Mutations at the interface of a minibinder and a YlxR domain-containing protein

The starting design is an 88-residue minibinder that lays two helices against a YlxR domain-containing protein from the Terrabacteria group. All structures and binding effects described here are predicted, and none is an experimental result.

Target sequence: MKPNYRRCISCRKVGLKQDFWRIVRVFPSGKVQLDEGMGRSAYICPQVTCLQAANKKNRLGRSLQASVPEALYQTLWQRLAPSHHQNQIPG

Starting design: QKLSPSKQKIFDIIMKPFSKMFDEIIDNKMAEPQDNVDNKLDEIHEKGEMSDEDKKELNQLIQKYDQAFSQMMQIYFKIKRKIFLKLQ

Modelled complex:
Amino acid sequence: MKPNYRRCISCRKVGLKQDFWRIVRVFPSGKVQLDEGMGRSAYICPQVTCLQAANKKNRLGRSLQASVPEALYQTLWQRLAPSHHQNQIPG
Amino acid sequence: QKLSPSKQKIFDIIMKPFSKMFDEIIDNKMAEPQDNVDNKLDEIHEKGEMSDEDKKELNQLIQKYDQAFSQMMQIYFKIKRKIFLKLQ
């Protein structure tokens, strides 16, 4: 895979890194957080179906080899909420 | 071991942009190894079983990821230590 491309952990679509949400298990603490940090990373399309699949099937936890906090999923669901239409304009 | 408060402030000023740049380098470097692990995990989960060969291959992919990441972190901490010693 080319350096600027990533694969959605849920739907497996390949796209530009900027078109995805990044979730990272930060080294060395092991804390799982959104957007920034040095560590193992997973990428998800900013779409309801991909977020549902990541949560329901524990695809994030499996890929990061870590527990994913409920608050992280709540934050991502808030990003998808119909408010200011932040997620209506793709990348 | 320990920096004066003013030197600690200088160290923090240097380390912030360096760590941010290094995070991007690591993320780009580790994308393919991570994808290889994730692809194998998906294969195993779709067939609903993990053979002994699957376990061995998965372990090899995870080790390859961990080795590459560890090498990157060794470089990061070497540079961090050099900066620290220069200010000491």
């Amino acid at each position: 895979m080319k350096p600027n491309y990533r694969r959605c952990i849920s739907c497996r679509k390949v796209g530009l890194k900027q078109d995805f949400w990044r979730i990272v298990r930060v080294f060395p603490s092991g804390k799982v957080q959104l957007d920034e940090g040095m560590g193992r990373s997973a990428y998800i399309c900013p779409q309801v179906t991909c977020l549902q699949a990541a949560n329901k099937k524990n695809r994030l936890g499996r890929s990061l080899q870590a527990s994913v906090p409920e608050a992280l999923y709540q934050t991502l669901w808030q990003r998808l909420a119909p408010s200011h239409h932040q997620n209506q304009i793709p990348g | 071991q320990k920096l004066s408060p003013s030197k600690q402030k200088i160290f923090d000023i240097i380390m912030k942009p360096f760590s941010k740049m290094f995070d991007e380098i690591i993320d780009n470097k580790m994308a393919e190894p991570q994808d290889n692990v994730d692809n194998k995990l998906d294969e195993i989960h779709e067939k609903g079983e993990m053979s002994d060969e699957d376990k061995k291959e998965l372990n090899q992919l995870i080790q390859k990821y961990d080795q590459a990441f560890s090498q990157m972190m060794q470089i990061y901490f070497k540079i961090k230590r050099k900066i620290f010693l220069k200010l000491q």

The binder's first helix follows a basic surface, placing Asp27 among the target's Arg6, Lys17 and Arg22, Asp38 against its Ile9 and Ser63, and Asp42 among its Arg12, Arg59 and Arg62. Nonpolar side chains from both helices cover the target's loop residues Phe27 and Met38. Each design below is made from, and compared with, the best so far, called the reference.

The first design mutates binder Asp27 to Pro, and the modelled interface deteriorates. The aspartate forms salt bridges with target Arg6, Lys17 and Arg22 and hydrogen bonds with Ser41 and Tyr43. The mutant cannot be placed reliably, but losing the charge and disturbing the helix are plausible costs.

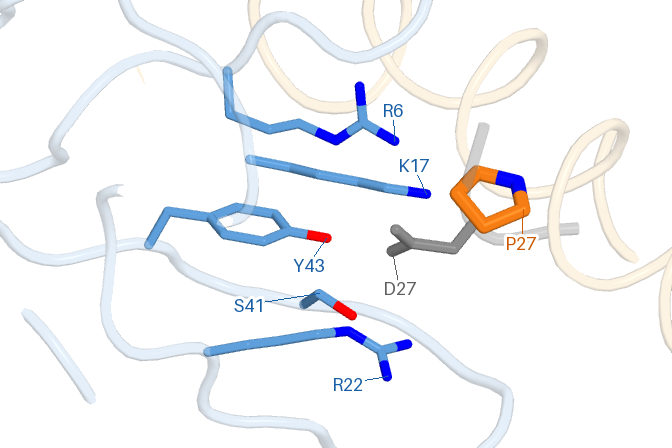
Asp27 to Pro, with the old side chain in gray, the new in orange, and target Arg6, Lys17, Arg22, Ser41 and Tyr43 in blue. In every panel, a dashed line is a polar contact in that particular model; the text counts only contacts that most of the models share.

Val37 to Ala, in the first helix, leaves predicted affinity about the same. Valine only grazes target Arg40 and alanine makes no lasting contact, so there is apparently little to lose.

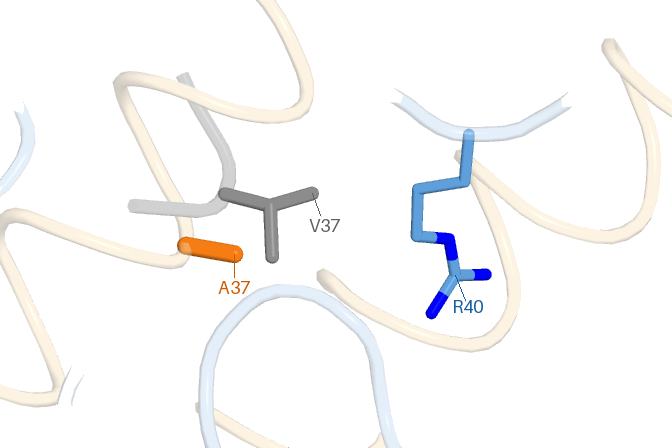
Val37 to Ala, beside target Arg40.

Further along that helix, His45 to Glu is expected to enhance affinity greatly. Histidine rests against target Arg62 and hydrogen-bonds to it, whereas glutamate forms salt bridges with Lys57, Arg59 and Arg62. A negative charge probably suits this basic helical patch better than a mostly neutral ring, even though binder Asp42 gives up its bridge to Arg59. This design becomes the reference.

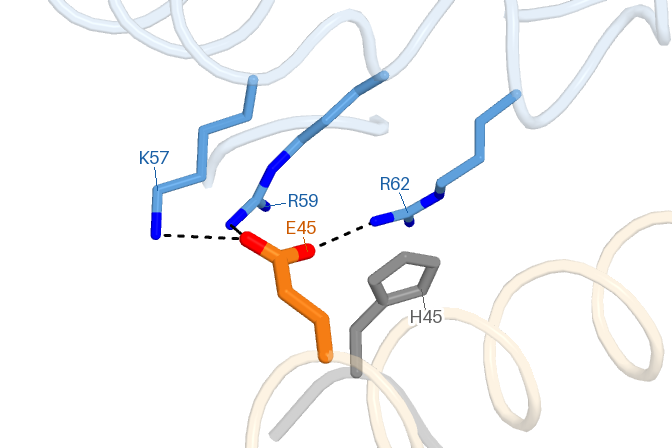
His45 to Glu, with target Lys57, Arg59 and Arg62.

With Ile26 to Leu and Asp42 to Ala together in the first helix, the modelled interface improves. Leucine lies against target Met38, as isoleucine does. Alanine replaces salt bridges to target Arg12 and Arg62 with simple packing against Arg12, and binder Glu45 loses its bridge to target Lys57. A better fit at Met38 or less crowding of acids could be responsible, but the mutations are not tested separately. Both are carried forward.

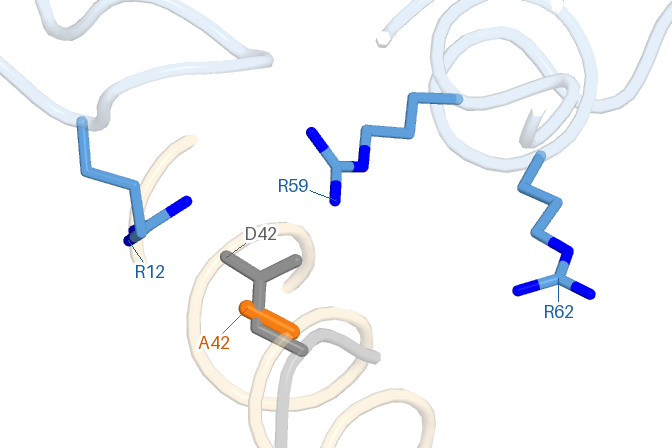
Asp42 to Ala, with target Arg12, Arg59 and Arg62.

Mutating binder Asp27 to Glu has little effect on expected affinity. The longer acid keeps the salt bridges to target Arg6, Lys17 and Arg22, and trades the hydrogen bond to Ser41 for packing against Arg22 and Tyr43. The site seems to accept either carboxylate, and the reference retains aspartate.

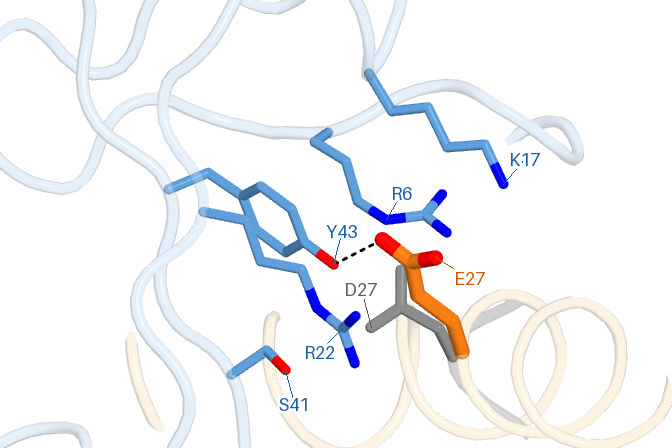
Asp27 to Glu, among target Arg6, Lys17, Arg22, Ser41 and Tyr43.

At the same position, Asp27 to Tyr is expected to reduce affinity. The ring lies against target Asn4, Arg6, Lys17 and Tyr43, and the residue hydrogen-bonds to the target backbone, but the aspartate's salt bridges vanish, as does that between binder Asp23 and target Arg22. New contacts here and nearby apparently cannot replace the charge.

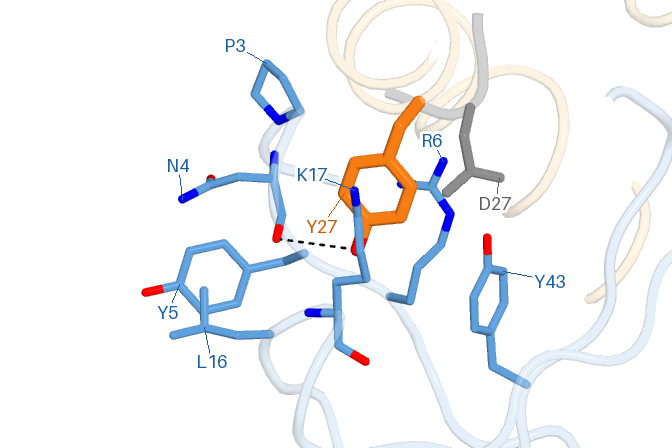
Asp27 to Tyr, with target residues including Asn4, Arg6, Lys17 and Tyr43.

Glu24 to Gln, in the first helix, leaves the modelled interface much as it is. Neither side chain holds a steady contact with the target, which may explain why this charge is dispensable.

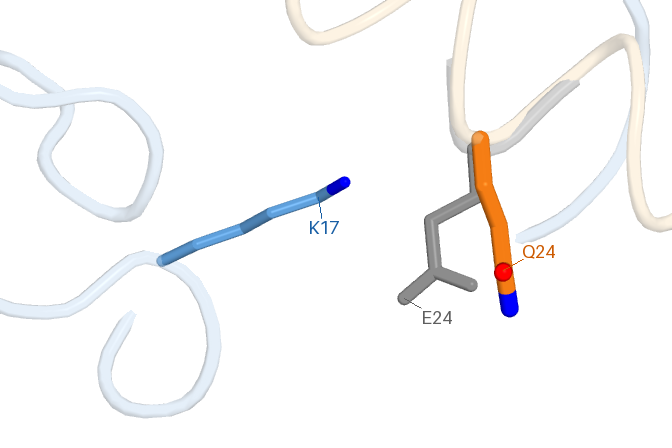
Glu24 to Gln, near target Lys17.

The next design combines Asn28 to Asp with Ala42 to Glu, and predicted affinity holds level. Asp28 turns hydrogen bonds with target Arg6 and Lys17 into salt bridges, but its neighbour Asp27 loses its own bridge to Lys17. Glu42, like alanine, simply rests against target Arg12. The added charges seem to bring no net benefit, and neither is kept.

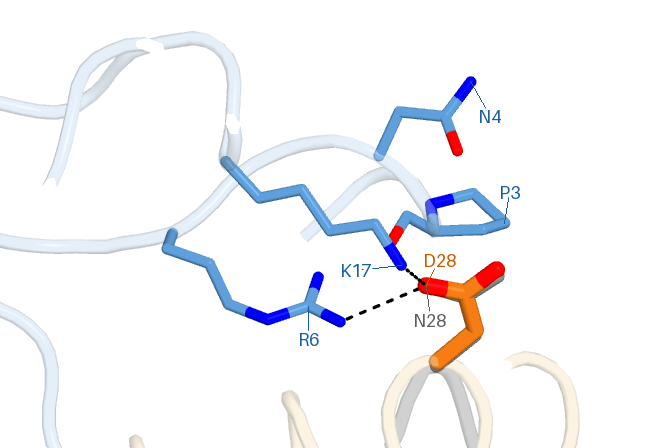
Asn28 to Asp, with target Pro3, Asn4, Arg6 and Lys17.

In the second helix, Leu61 to Ala makes no appreciable difference to the modelled interface. Neither residue engages the target consistently, and leucine stays.

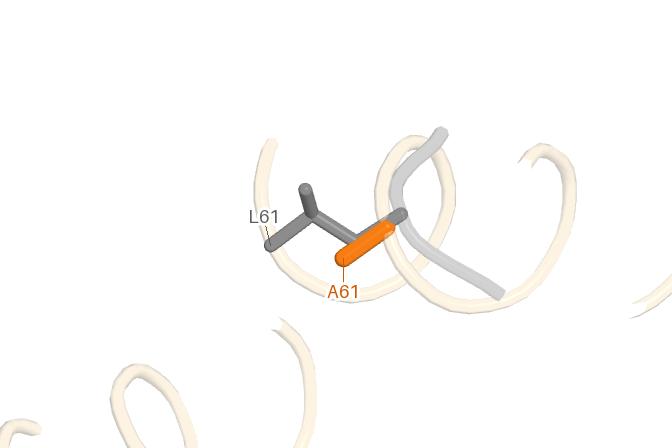
Leu61 to Ala, with no target residue close enough to be drawn.

On mutation of Asp38 to Pro, the modelled interface deteriorates sharply. Proline still touches target Ile9 but loses the hydrogen bond to Ser63. Elsewhere, binder Asp23, Asp27 and Gln34 lose polar contacts with target Arg22, Ser41 and Arg40, respectively, although Gln34 picks up Ser41. Such scattered changes suggest that proline, which lacks a backbone amide hydrogen, distorts the first helix.

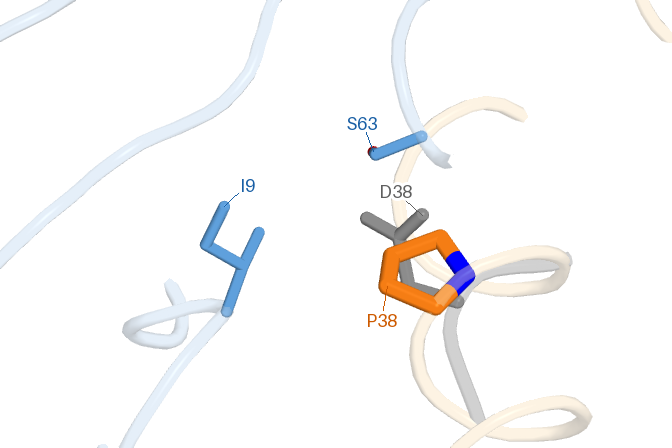
Asp38 to Pro, against target Ile9 and Ser63.

Pairing Asp12 to Glu in the first helix with Phe77 to Tyr in the second leaves expected affinity essentially unchanged. Position 12 has no stable target contact with either acid, and either ring at 77 meets target Phe27, so the added hydroxyl appears tolerated. Neither mutation is adopted.

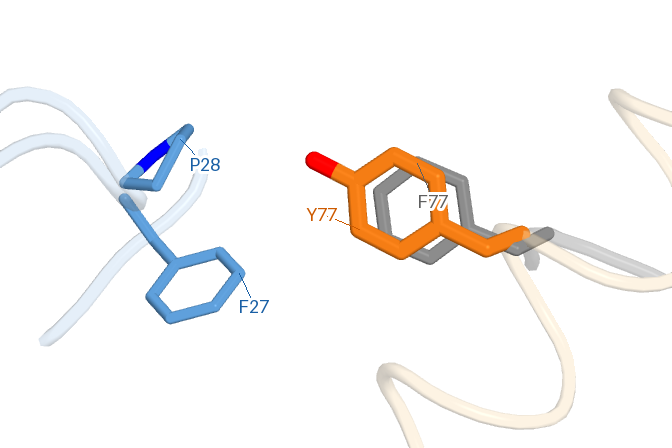
Phe77 to Tyr, with target Phe27 and Pro28.

Asp38 to Tyr, made together with Tyr76 to Gln in the second helix, is expected to reduce affinity substantially. Tyr38 keeps the contacts with target Ile9 and Ser63, and Gln76 still touches target Met38, but binder Gln34 loses its hold on target Arg40 and the Ser63 backbone. The bulky ring may displace Gln34, or glutamine may cover Met38 less well; this design cannot separate the two.

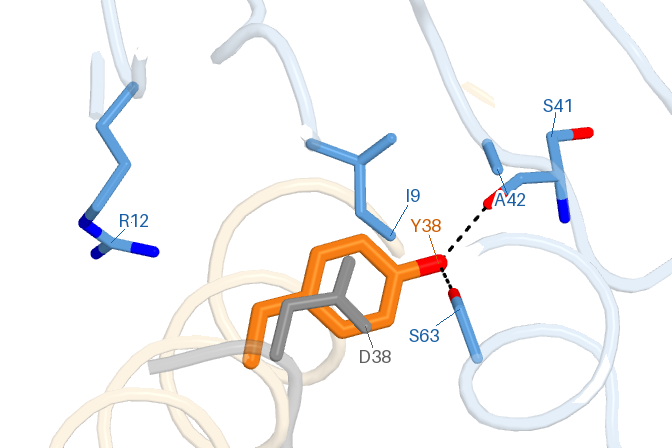
Asp38 to Tyr, with target Ile9, Arg12, Ser41, Ala42 and Ser63.

Ile62 to Glu, in the second helix, improves the modelled interface. Isoleucine only brushes target Gln65, while glutamate hydrogen-bonds to it and takes over a salt bridge to target Arg40 from binder Asp66. An acid seems a better match for this polar pair than a hydrocarbon side chain. The mutation joins the reference.

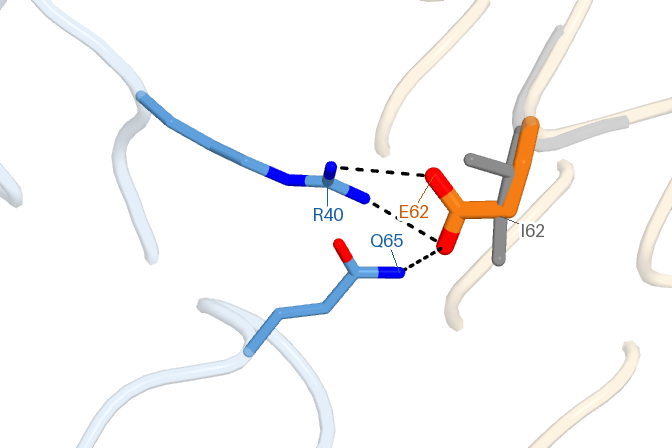
Ile62 to Glu, with target Arg40 and Gln65.

When Leu61 to Ala is made in this new reference, predicted affinity scarcely moves. Position 61 again lacks a steady partner, and the loss of a hydrogen bond between binder Asn28 and target Lys17 has no evident cost.

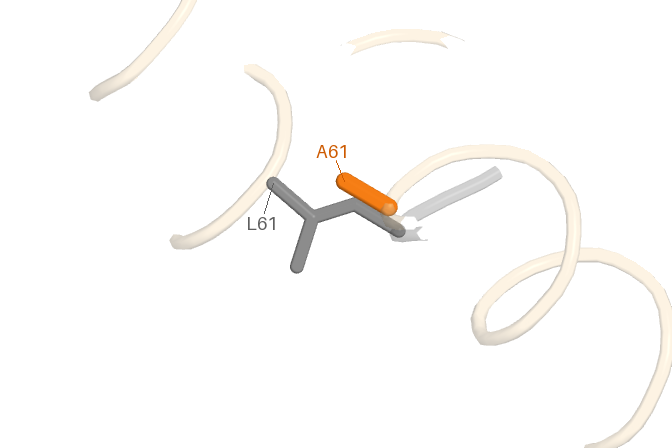
Leu61 to Ala, with no target residue near enough to show.

Tyr65 to Glu, also in the second helix, is expected to reduce affinity. Tyrosine's packing against target Arg40 gives way to a salt bridge. Binder Asp66 also pairs with that arginine, while Glu62 loses its bridge and Gln34 its hydrogen bond to it. The acids probably compete for one partner, making the ring more useful than another charge, and Tyr65 is retained.

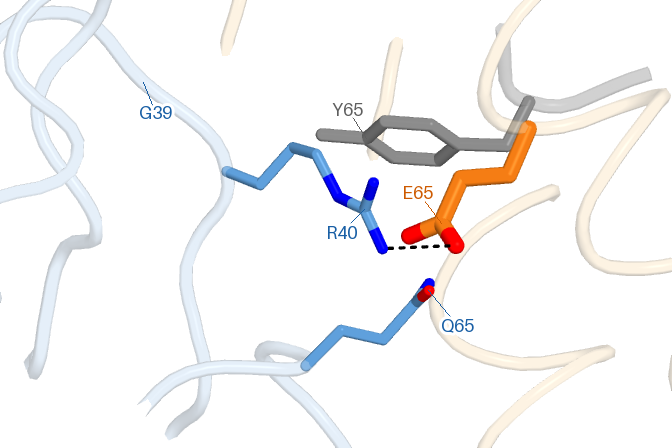
Tyr65 to Glu, with target Gly39, Arg40 and Gln65.

With binder Glu24 mutated to Asn, the modelled interface neither improves nor deteriorates noticeably. A glancing contact with target Lys17 becomes a hydrogen bond, while binder Asp27 stops packing against target Tyr43. These changes may be minor or may cancel, and the reference stands.

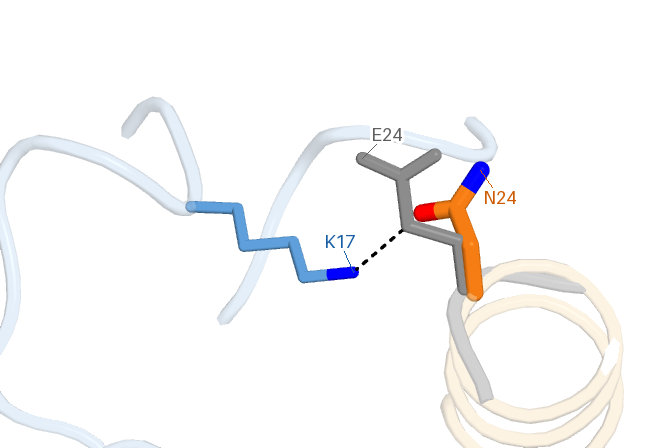
Glu24 to Asn, near target Lys17.

Phe22 to Ile and Asn28 to Leu, both in the first helix, together make the modelled interface deteriorate. Isoleucine hardly reaches target Met38, which phenylalanine covers. Leucine still touches target Pro3 but cannot reproduce asparagine's hydrogen bonds to Arg6 and Lys17, and binder Asp27 loses interactions with target Arg22, Ser41 and Tyr43. Either mutation, or both, could account for the decline.

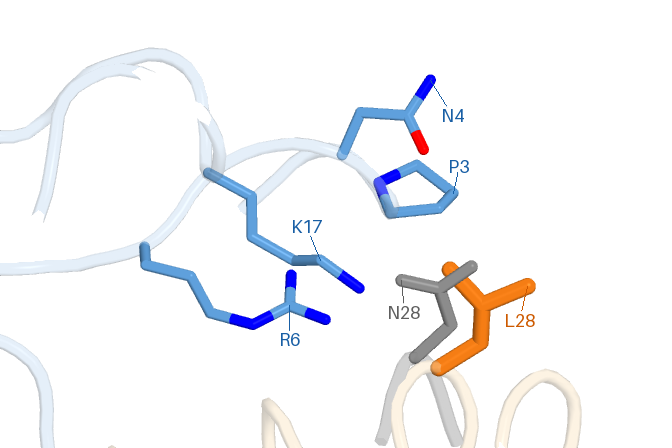
Asn28 to Leu, with target Pro3, Asn4, Arg6 and Lys17.

The best design overall carries Ile26 to Leu, Asp42 to Ala, His45 to Glu and Ile62 to Glu. Its interface is modelled with confidence and is predicted to be far better than that of the starting design.

Final design: QKLSPSKQKIFDIIMKPFSKMFDEILDNKMAEPQDNVDNKLAEIEEKGEMSDEDKKELNQLEQKYDQAFSQMMQIYFKIKRKIFLKLQ

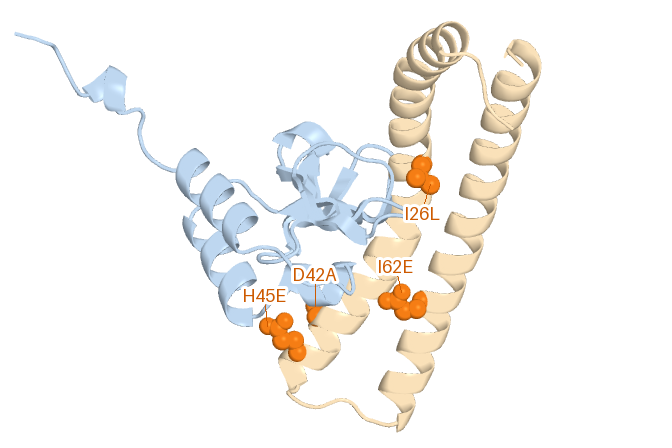
The final complex, with the target in pale blue, the binder in pale orange and the side chains that differ from the start as orange spheres.

Against this target, the predictions favor acids at particular sites: Asp or Glu at binder position 27 for the target's Arg6, Lys17 and Arg22, Glu at 45 for the patch around its Arg59, and Glu at 62 for its Arg40 and Gln65. Binder Asn28, Gln34 and Asp38 add hydrogen bonds, while position 42 needs no charge. The favored design also covers target Met38 and Phe27 with large hydrophobic side chains at 22, 26, 69, 73, 76 and 77, and sets Tyr65 against target Arg40. The predictions disfavor proline within the first helix's binding face, loss of the charge at 27, and a further acid at 65. Less certainly, since the evidence comes from paired mutations, they argue against bulk at 38, a nonpolar residue at 28, and removing the rings at 22 and 76.